Substitutions in a minibinder against a diacylglyceryl transferase

The target is a diacylglyceryl transferase from Hyphomicrobiales. Its site combines aromatic side chains on helices with exposed glycine backbone and several charged residues.

Target sequence: MENLLFLNKNTHPLDVIEEIIDTQNYTFSRSFQDELDLWISSKRTNFRMNFNWNSKLEGIHIIVFFETKIPEYRQNEVFKLTIKINQLIWLGHFDIWSNDLMPVFRYNLLLSGGLLPTDIQFNSLLKHVTDTCEKFFPSFQYVIWGGNDADEAIKNSIFTTVGES

Starting minibinder, 79 residues: SVDFDKALKDVFASEQKLFKDDEVAMDIINAMIGNQEKFKDNPKYMFEIQLDFLKEFGPDDPEVQELRKTVKALIKEAS

Co-folded model of the target and the binder:
């Protein structure tokens, strides 16, 4: 009985996530008790997902790093792009990592009441985050490297993602 | 002096050949070509962007690695 209660009350949410990703052969690193990094390969880019557990809030903060720096004179157009993309998505949001001036994607999972993520919940989260980043990260590339305006960049990303435009 | 306009065009031509089957990369390269006048007063910056682009879209390809070395040399010349 105490072992069952201990598992339910003392199981760390990142231990559950780690077990799920380990069985699926993802590359990951558990640097600290409350911090986990996951690397996801997509057909063009690699994403680094950082998971951070906050025990006081009972929540996981997720940040996806793209490792792409924003040059100063494209900065305002990237800010405009970020706002416009966030109007098109339902879960999570793009943001600017101020320390290095890089685009990131943020997501939060609230586990209030001692909840643990289920396999289905986590895999759905992972798919949604990955799909959203794959769909819209090219827009940042078009603005940063291509010189596109935000509206042009979004149109190009939406059309190339669907394959029918 | 070094003709940075010609050097940039040569880099674009190499990129077009290397990435011809990558629709997203080609769209970005074509956007760069079409927008290069916006950035003509800062050739070092254009080559720095090209280096970062090449690292993103082909880090392990030997021909991409050689083009990165060429662009690094152009950055030094433009500094």
């Amino acid at each position: 009985m105490e072992n069952l209660l201990f598992l339910n009350k003392n199981t760390h949410p990142l231990d559950v996530i780690e077990e799920i990703i380990d069985t699926q052969n993802y590359t990951f690193s558990r640097s600290f008790q409350d911090e986990l990094d996951l690397w996801i390969s997509s057909k063009r880019t690699n994403f680094r997902m950082n998971f951070n557990w906050n025990s006081k809030l009972e929540g996981i903060h997720i940040i996806v790093f793209f490792e792409t720096k924003i040059p100063e004179y494209r900065q305002n157009e990237v800010f405009k792009l970020t706002i416009k993309i966030n109007q098109l998505i339902w879960l999570g949001h793009f943001d600017i990592w101020s320390n290095d001036l890089m685009p990131v994607f943020r997501y939060n999972l609230l586990l209030s009441g001692g909840l643990l993520p289920t396999d289905i919940q986590f895999n759905s989260l992972l798919k949604h985050v990955t799909d959203t980043c794959e769909k819209f990260f090219p827009s940042f590339q078009y603005v940063i490297w291509g010189g596109n305006d935000a509206d042009e960049a979004i149109k190009n990303s939406i059309f190339t993602t669907v394959g029918e435009s | 002096s070094v003709d940075f306009d010609k050097a940039l065009k040569d880099v674009f031509a190499s990129e077009q050949k290397l990435f011809k089957d990558d629709e997203v990369a080609m769209d970005i390269i074509n956007a760069m070509i079409g927008n290069q006048e916006k950035f003509k007063d800062n050739p070092k910056y254009m080559f720095e962007i090209q280096l970062d682009f090449l690292k993103e879209f082909g880090p392990d390809d030997p021909e991409v690695q050689e083009l990165r070395k060429t662009v690094k040399a152009l950055i030094k010349e433009a500094s």

Every structure and every change in binding here comes from computation, not measurement. At the start, binder helix 2 runs past target Arg44, Tyr142, Gly146 and Gly147, while helix 3 meets target Tyr73 and Trp145. Each candidate modifies the running best, initially this design. Residues belong to the binder unless marked as the target's.

Is Ala25 to Trp likely to gain or lose affinity? Result: it is predicted to lose affinity. Ala25, in helix 2, has no lasting contact with the target, and the variant cannot be placed reliably. The bulky ring may crowd the interface.

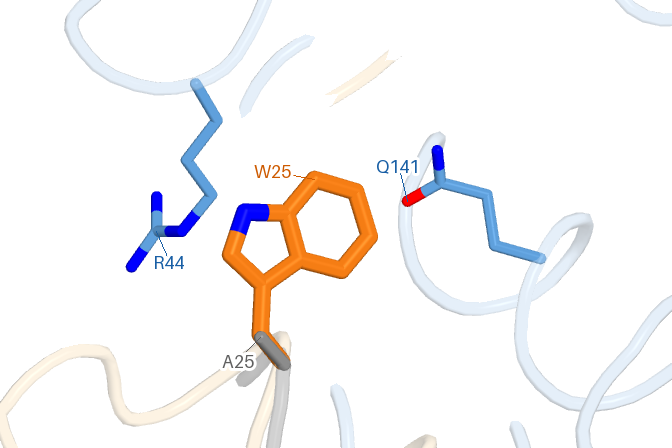
Ala25 to Trp near target Arg44 and Gln141, with the old side chain gray, the new one orange and target residues blue. In every panel, a dashed line is a polar contact in that particular model; the text counts only contacts that most of the models share.

Would I regret ordering Ile28 to Trp, Met32 to Ala and Asn35 to Gln together? Result: probably, as predicted binding gets worse. The original helix 2 residues touch target Gln141, Tyr142, Trp145, Gly146 and Gly147. The variant has no dependable binding position, and no single substitution can be blamed.

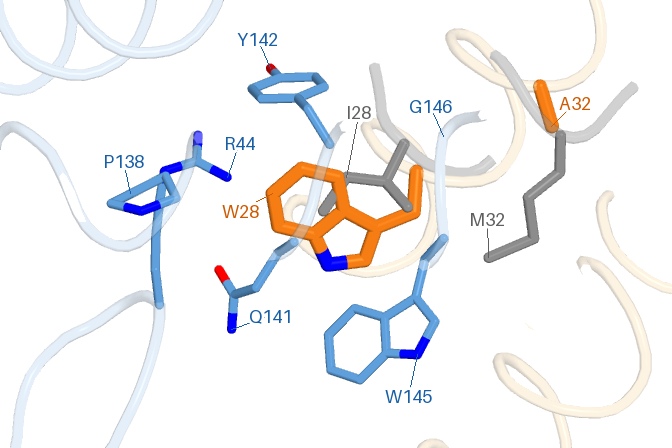
Ile28 to Trp and Met32 to Ala near target Gln141, Tyr142 and Trp145.

How does Tyr45 to Glu affect the thermodynamic favourability of binding? Result: it is computed to rise greatly, and this becomes the running best. In helix 3, Tyr45 rests against target Pro71 and Tyr73, whereas Glu45 only grazes target Tyr73 and Arg74. The binder shifts, giving Asp27 a salt bridge to target Arg44 and Met32 a backbone hydrogen bond to target Gly146. A smaller, acidic residue near target Arg74 may allow better seating.

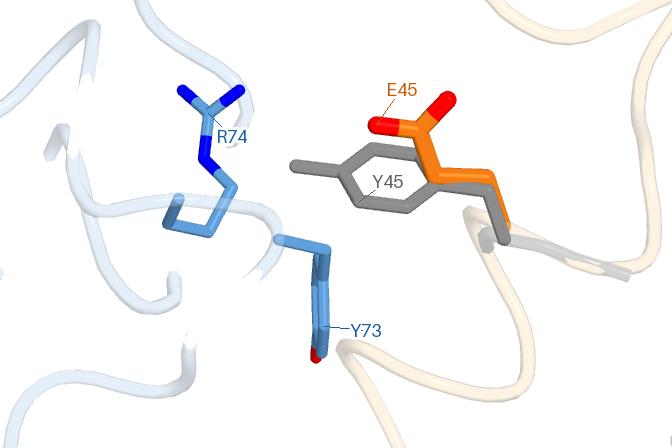
Tyr45 to Glu near target Tyr73 and Arg74, with the old binder overlaid on the new pose.

Should affinity rise or fall with Lys38 to Arg, Glu48 to Leu and Phe53 to Pro? Result: it is expected to fall sharply. All three positions keep their partners, and Arg38 adds a salt bridge to target Asp149, but Asp52 loses its hydrogen bond to target Tyr73. Proline, lacking a backbone NH, may distort helix 3.

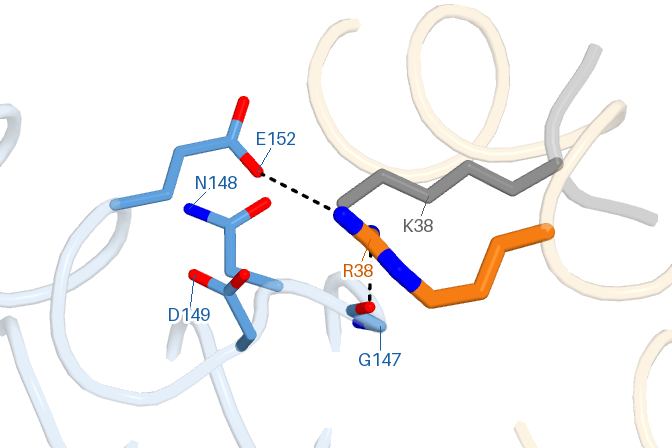
Lys38 to Arg near target Gly147, Asp149 and Glu152.

Is Lys38 to Arg alone an order I would regret? Result: probably, since modelled binding weakens. Both side chains bond from helix 2 to the target's Gly147 backbone and Glu152, but Asn35 loses a hydrogen bond to target Asn148. Arginine's broader tip may disturb the fit along this target loop.

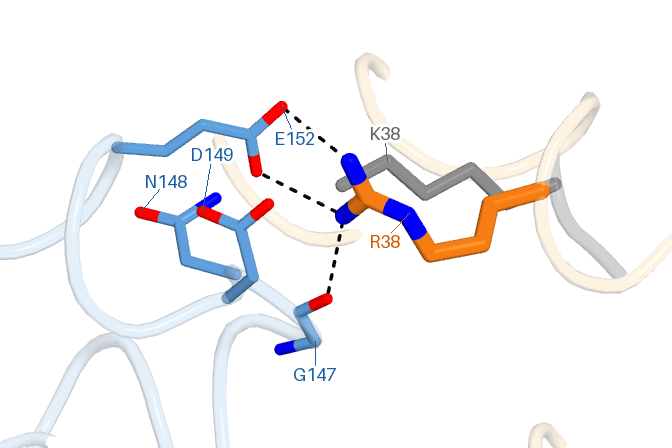
Lys38 to Arg near target Gly147, Asn148 and Glu152.

What does Asp52 to Asn do to the favourability of binding? Result: it is predicted to drop steeply. Asp52, in helix 3, hydrogen-bonds to target Tyr73, while Asn52 instead leans on target Trp145. The two are similar in size, suggesting that the carboxylate matters as the stronger hydrogen-bond acceptor.

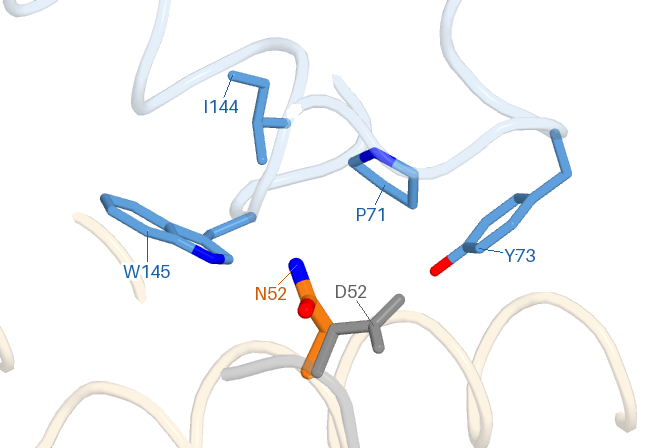
Asp52 to Asn near target Tyr73 and Trp145.

Does Glu48 to Met stand to gain or lose affinity? Result: a gain is predicted, and Met48 joins the running best. Either helix 3 residue lies against target Tyr73 and bonds to it through the backbone, while Ile49 now reaches target Arg74. Flexible, nonpolar methionine may suit the aromatic ring better than a charged group does.

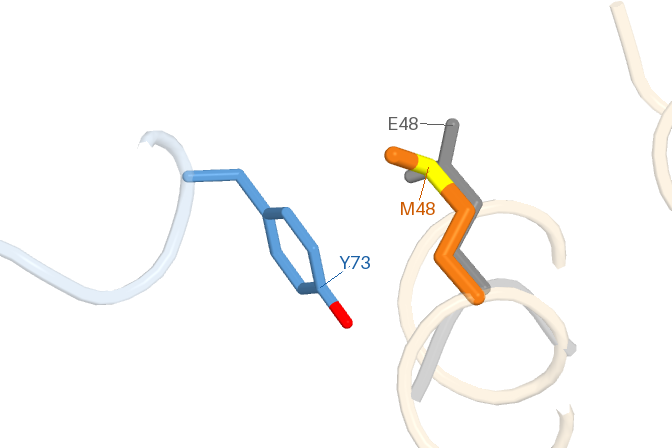
Glu48 to Met beside target Tyr73.

Would I be sorry to order Ala31 to Val, Met32 to Ala and Gln50 to Arg? Result: no, predicted binding improves, and all three enter the running best. Val31 adds contact with target Tyr142, while Ala32 still touches target Gly146 but loses the backbone hydrogen bond. In helix 3, Arg50 bonds to the backbone of target Trp145, where Gln50 has no regular partner. Their separate contributions are unknown.

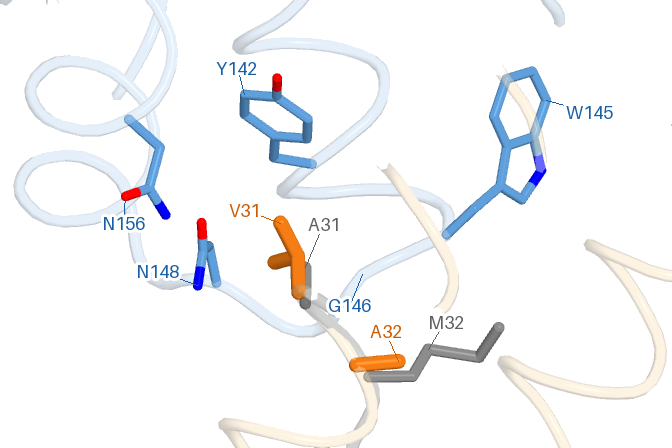
Ala31 to Val and Met32 to Ala near target Tyr142, Trp145 and Gly146.

How does the favourability of binding respond to Ile28 to Leu? Result: it is computed to be about the same, so Ile28 stays. Leucine keeps contact with target Gln141 and Tyr142 but not Trp145. A similarly sized aliphatic residue seems sufficient.

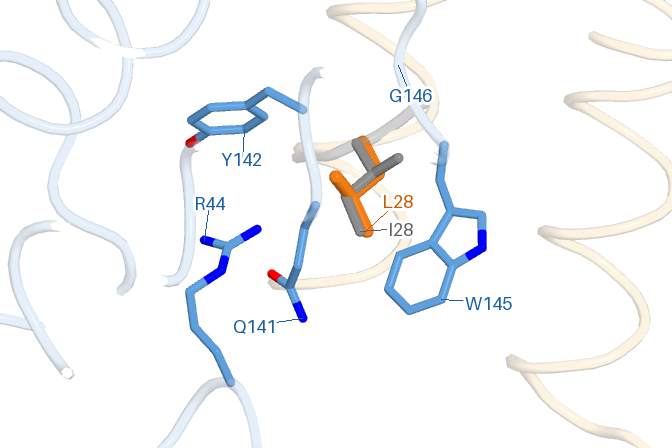
Ile28 to Leu near target Gln141, Tyr142 and Trp145.

Is affinity likely to rise or fall with Asp27 to Ser, Lys38 to Ser and Asp52 to Val? Result: a large fall is predicted. The replaced side chains supply salt bridges to target Arg44 and Glu152 and hydrogen bonds to target Tyr142, Gly147 and Tyr73. Losing them may explain why no convincing complex emerges.

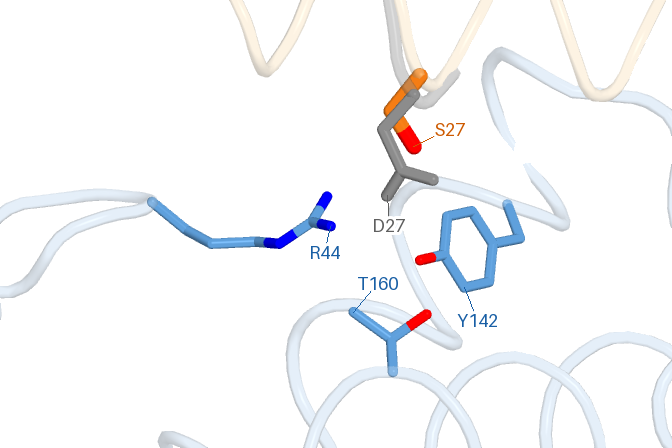
Asp27 to Ser, overlaid on the earlier pose, near target Arg44, Tyr142 and Thr160.

Would I regret ordering Ile28 to Arg? Result: probably, as modelled binding gets much worse. Arginine touches target Trp145 but gives up target Gln141 and Tyr142, and Lys38 loses its bond to target Gly147. A long, charged side chain seems poorly suited to this largely aromatic patch.

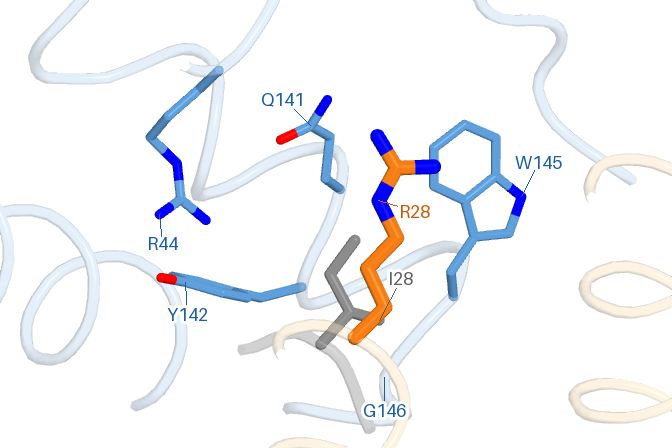
Ile28 to Arg near target Arg44, Gln141, Tyr142 and Trp145.

How is binding favourability affected by Leu8 to Gln? Result: it is predicted to be essentially unaffected, and Leu8 stays. Neither residue engages the target from helix 1. Glu23 loses its salt bridge to target Lys43 at no evident cost.

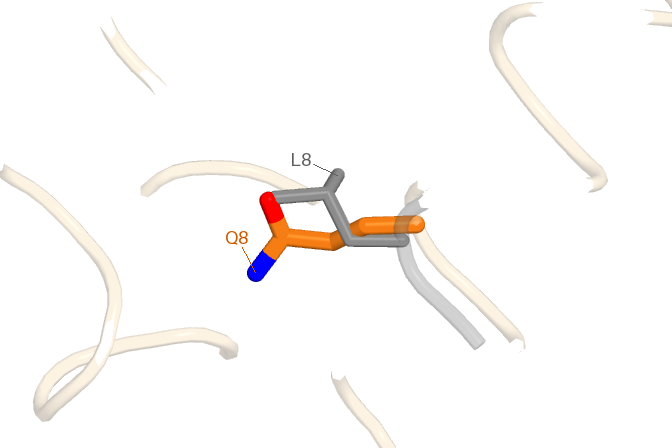
Leu8 to Gln, with no target residue close enough to draw.

Are Ile49 to Leu, Asp52 to Ser and Phe53 to Asn likely to raise or lower affinity? Result: they are expected to lower it greatly. The original helix 3 residues cover target Tyr73, Arg74 and Trp145, and the variant's placement is uncertain. Removing Asp52 plausibly contributes, though the other substitutions may too.

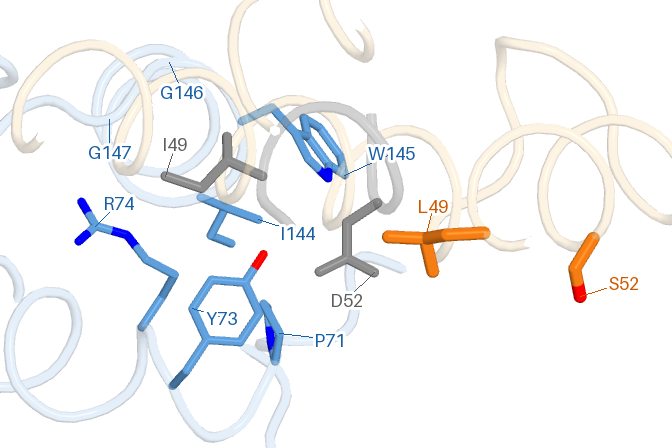
Ile49 to Leu and Asp52 to Ser, overlaid on the earlier pose, near target Tyr73, Arg74 and Trp145.

Is Val24 to Ile something I would regret ordering? Result: not really, as predicted binding is about unchanged, and Val24 stays. Both branched side chains sit against target Arg44 from helix 2, and the extra carbon finds no new partner.

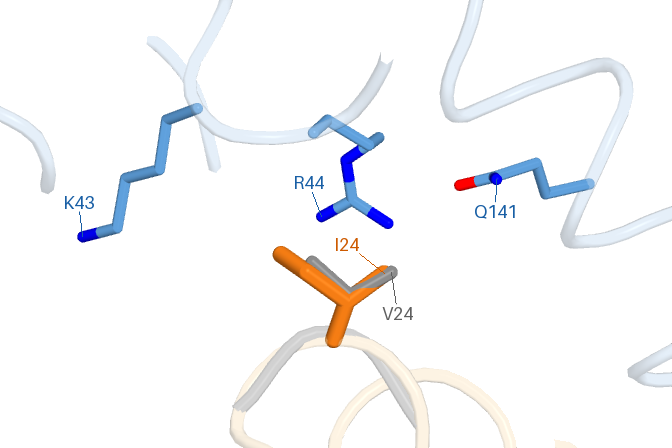
Val24 to Ile near target Lys43, Arg44 and Gln141.

What happens to binding favourability with Ile28 to Pro, Asn35 to His and Lys38 to Ser? Result: it is computed to drop sharply. Pro28 retains only target Trp145, His35 bonds to the backbone of target Gly147 instead of Gly146, and Ser38 loses lysine's hydrogen bond and salt bridge. Proline may also bend helix 2.

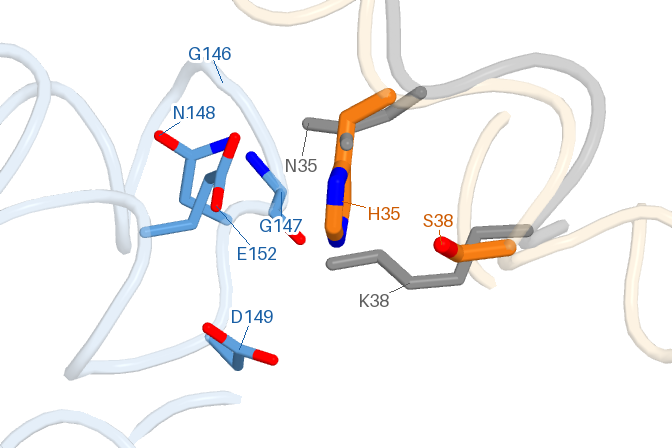
Asn35 to His and Lys38 to Ser near target Gly146, Gly147, Asn148 and Glu152.

Should Ile28 to Leu, Met48 to Leu and Asp52 to Val gain or lose affinity? Result: a large loss is predicted. The binder shifts, all three positions disengage, and Asp27 leaves target Tyr142. Since Leu28 alone is tolerated, suspicion falls on the two positions facing target Tyr73.

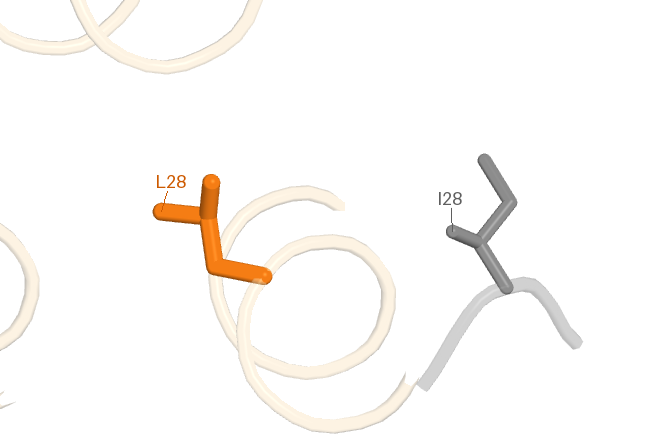
Ile28 to Leu, with the old binder overlaid on the new pose and no target residue close enough to draw.

Would I regret an order of Glu23 to Leu, Glu45 to Phe and Ile49 to Val? Result: probably, with far weaker binding expected. In the running best, Glu23 and Glu45 form salt bridges with target Lys43 and Arg74, and Ile49 nestles among target Tyr73, Arg74 and Trp145. The variant yields no reliable arrangement. Restoring an aromatic ring at position 45 may be part of the cause.

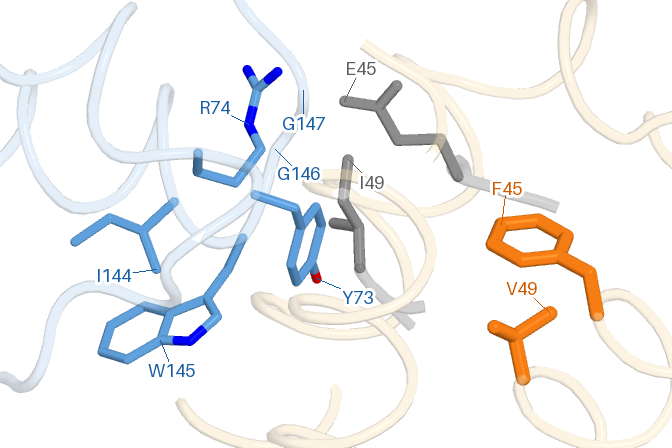
Ile49 to Val and Glu45 to Phe, overlaid on the earlier pose, near target Tyr73, Arg74 and Trp145.

How does Leu18 to Phe affect the favourability of binding? Result: it is predicted to hold about level, so Leu18 stays. This helix 1 position makes no persistent target contact with either side chain.

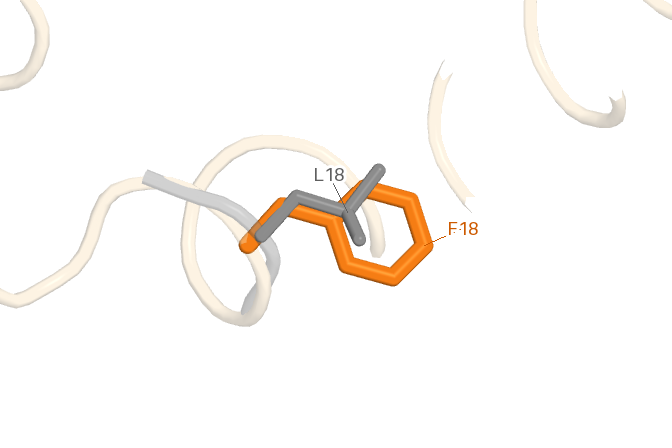
Leu18 to Phe, with no target residue close enough to draw.

The best design overall carries Ala31 to Val, Met32 to Ala, Tyr45 to Glu, Glu48 to Met and Gln50 to Arg. It is predicted to bind far better than the start, with a confidently modelled interface.

Final sequence: SVDFDKALKDVFASEQKLFKDDEVAMDIINVAIGNQEKFKDNPKEMFMIRLDFLKEFGPDDPEVQELRKTVKALIKEAS

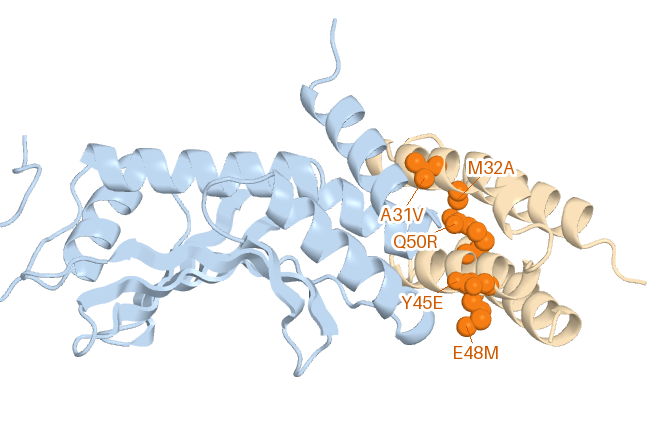
The final complex, with the target pale blue, the binder pale orange and side chains that differ from the start as orange spheres.

Around target Tyr73 and Arg74, the predictions favour acidic Glu45, the carboxylate of Asp52 and nonpolar Met48. Along helix 2, they favour Ile or Leu at position 28 against target Tyr142, and Lys over Arg at 38 beside target Gly147 and Glu152, while position 24 accepts Val or Ile. Single substitutions support each of these preferences.

Contacts and grouped substitutions give less direct support to acidic Asp27 by target Arg44, compact Val31 and Ala32 over target Gly146, backbone-binding Asn35 and Arg50, and hydrophobic Ile49 and Phe53 on target Trp145. The predictions argue against Trp at 25, Arg at 28, an aromatic ring at 45, a neutral residue at 52 and, more tentatively, proline in either interface helix.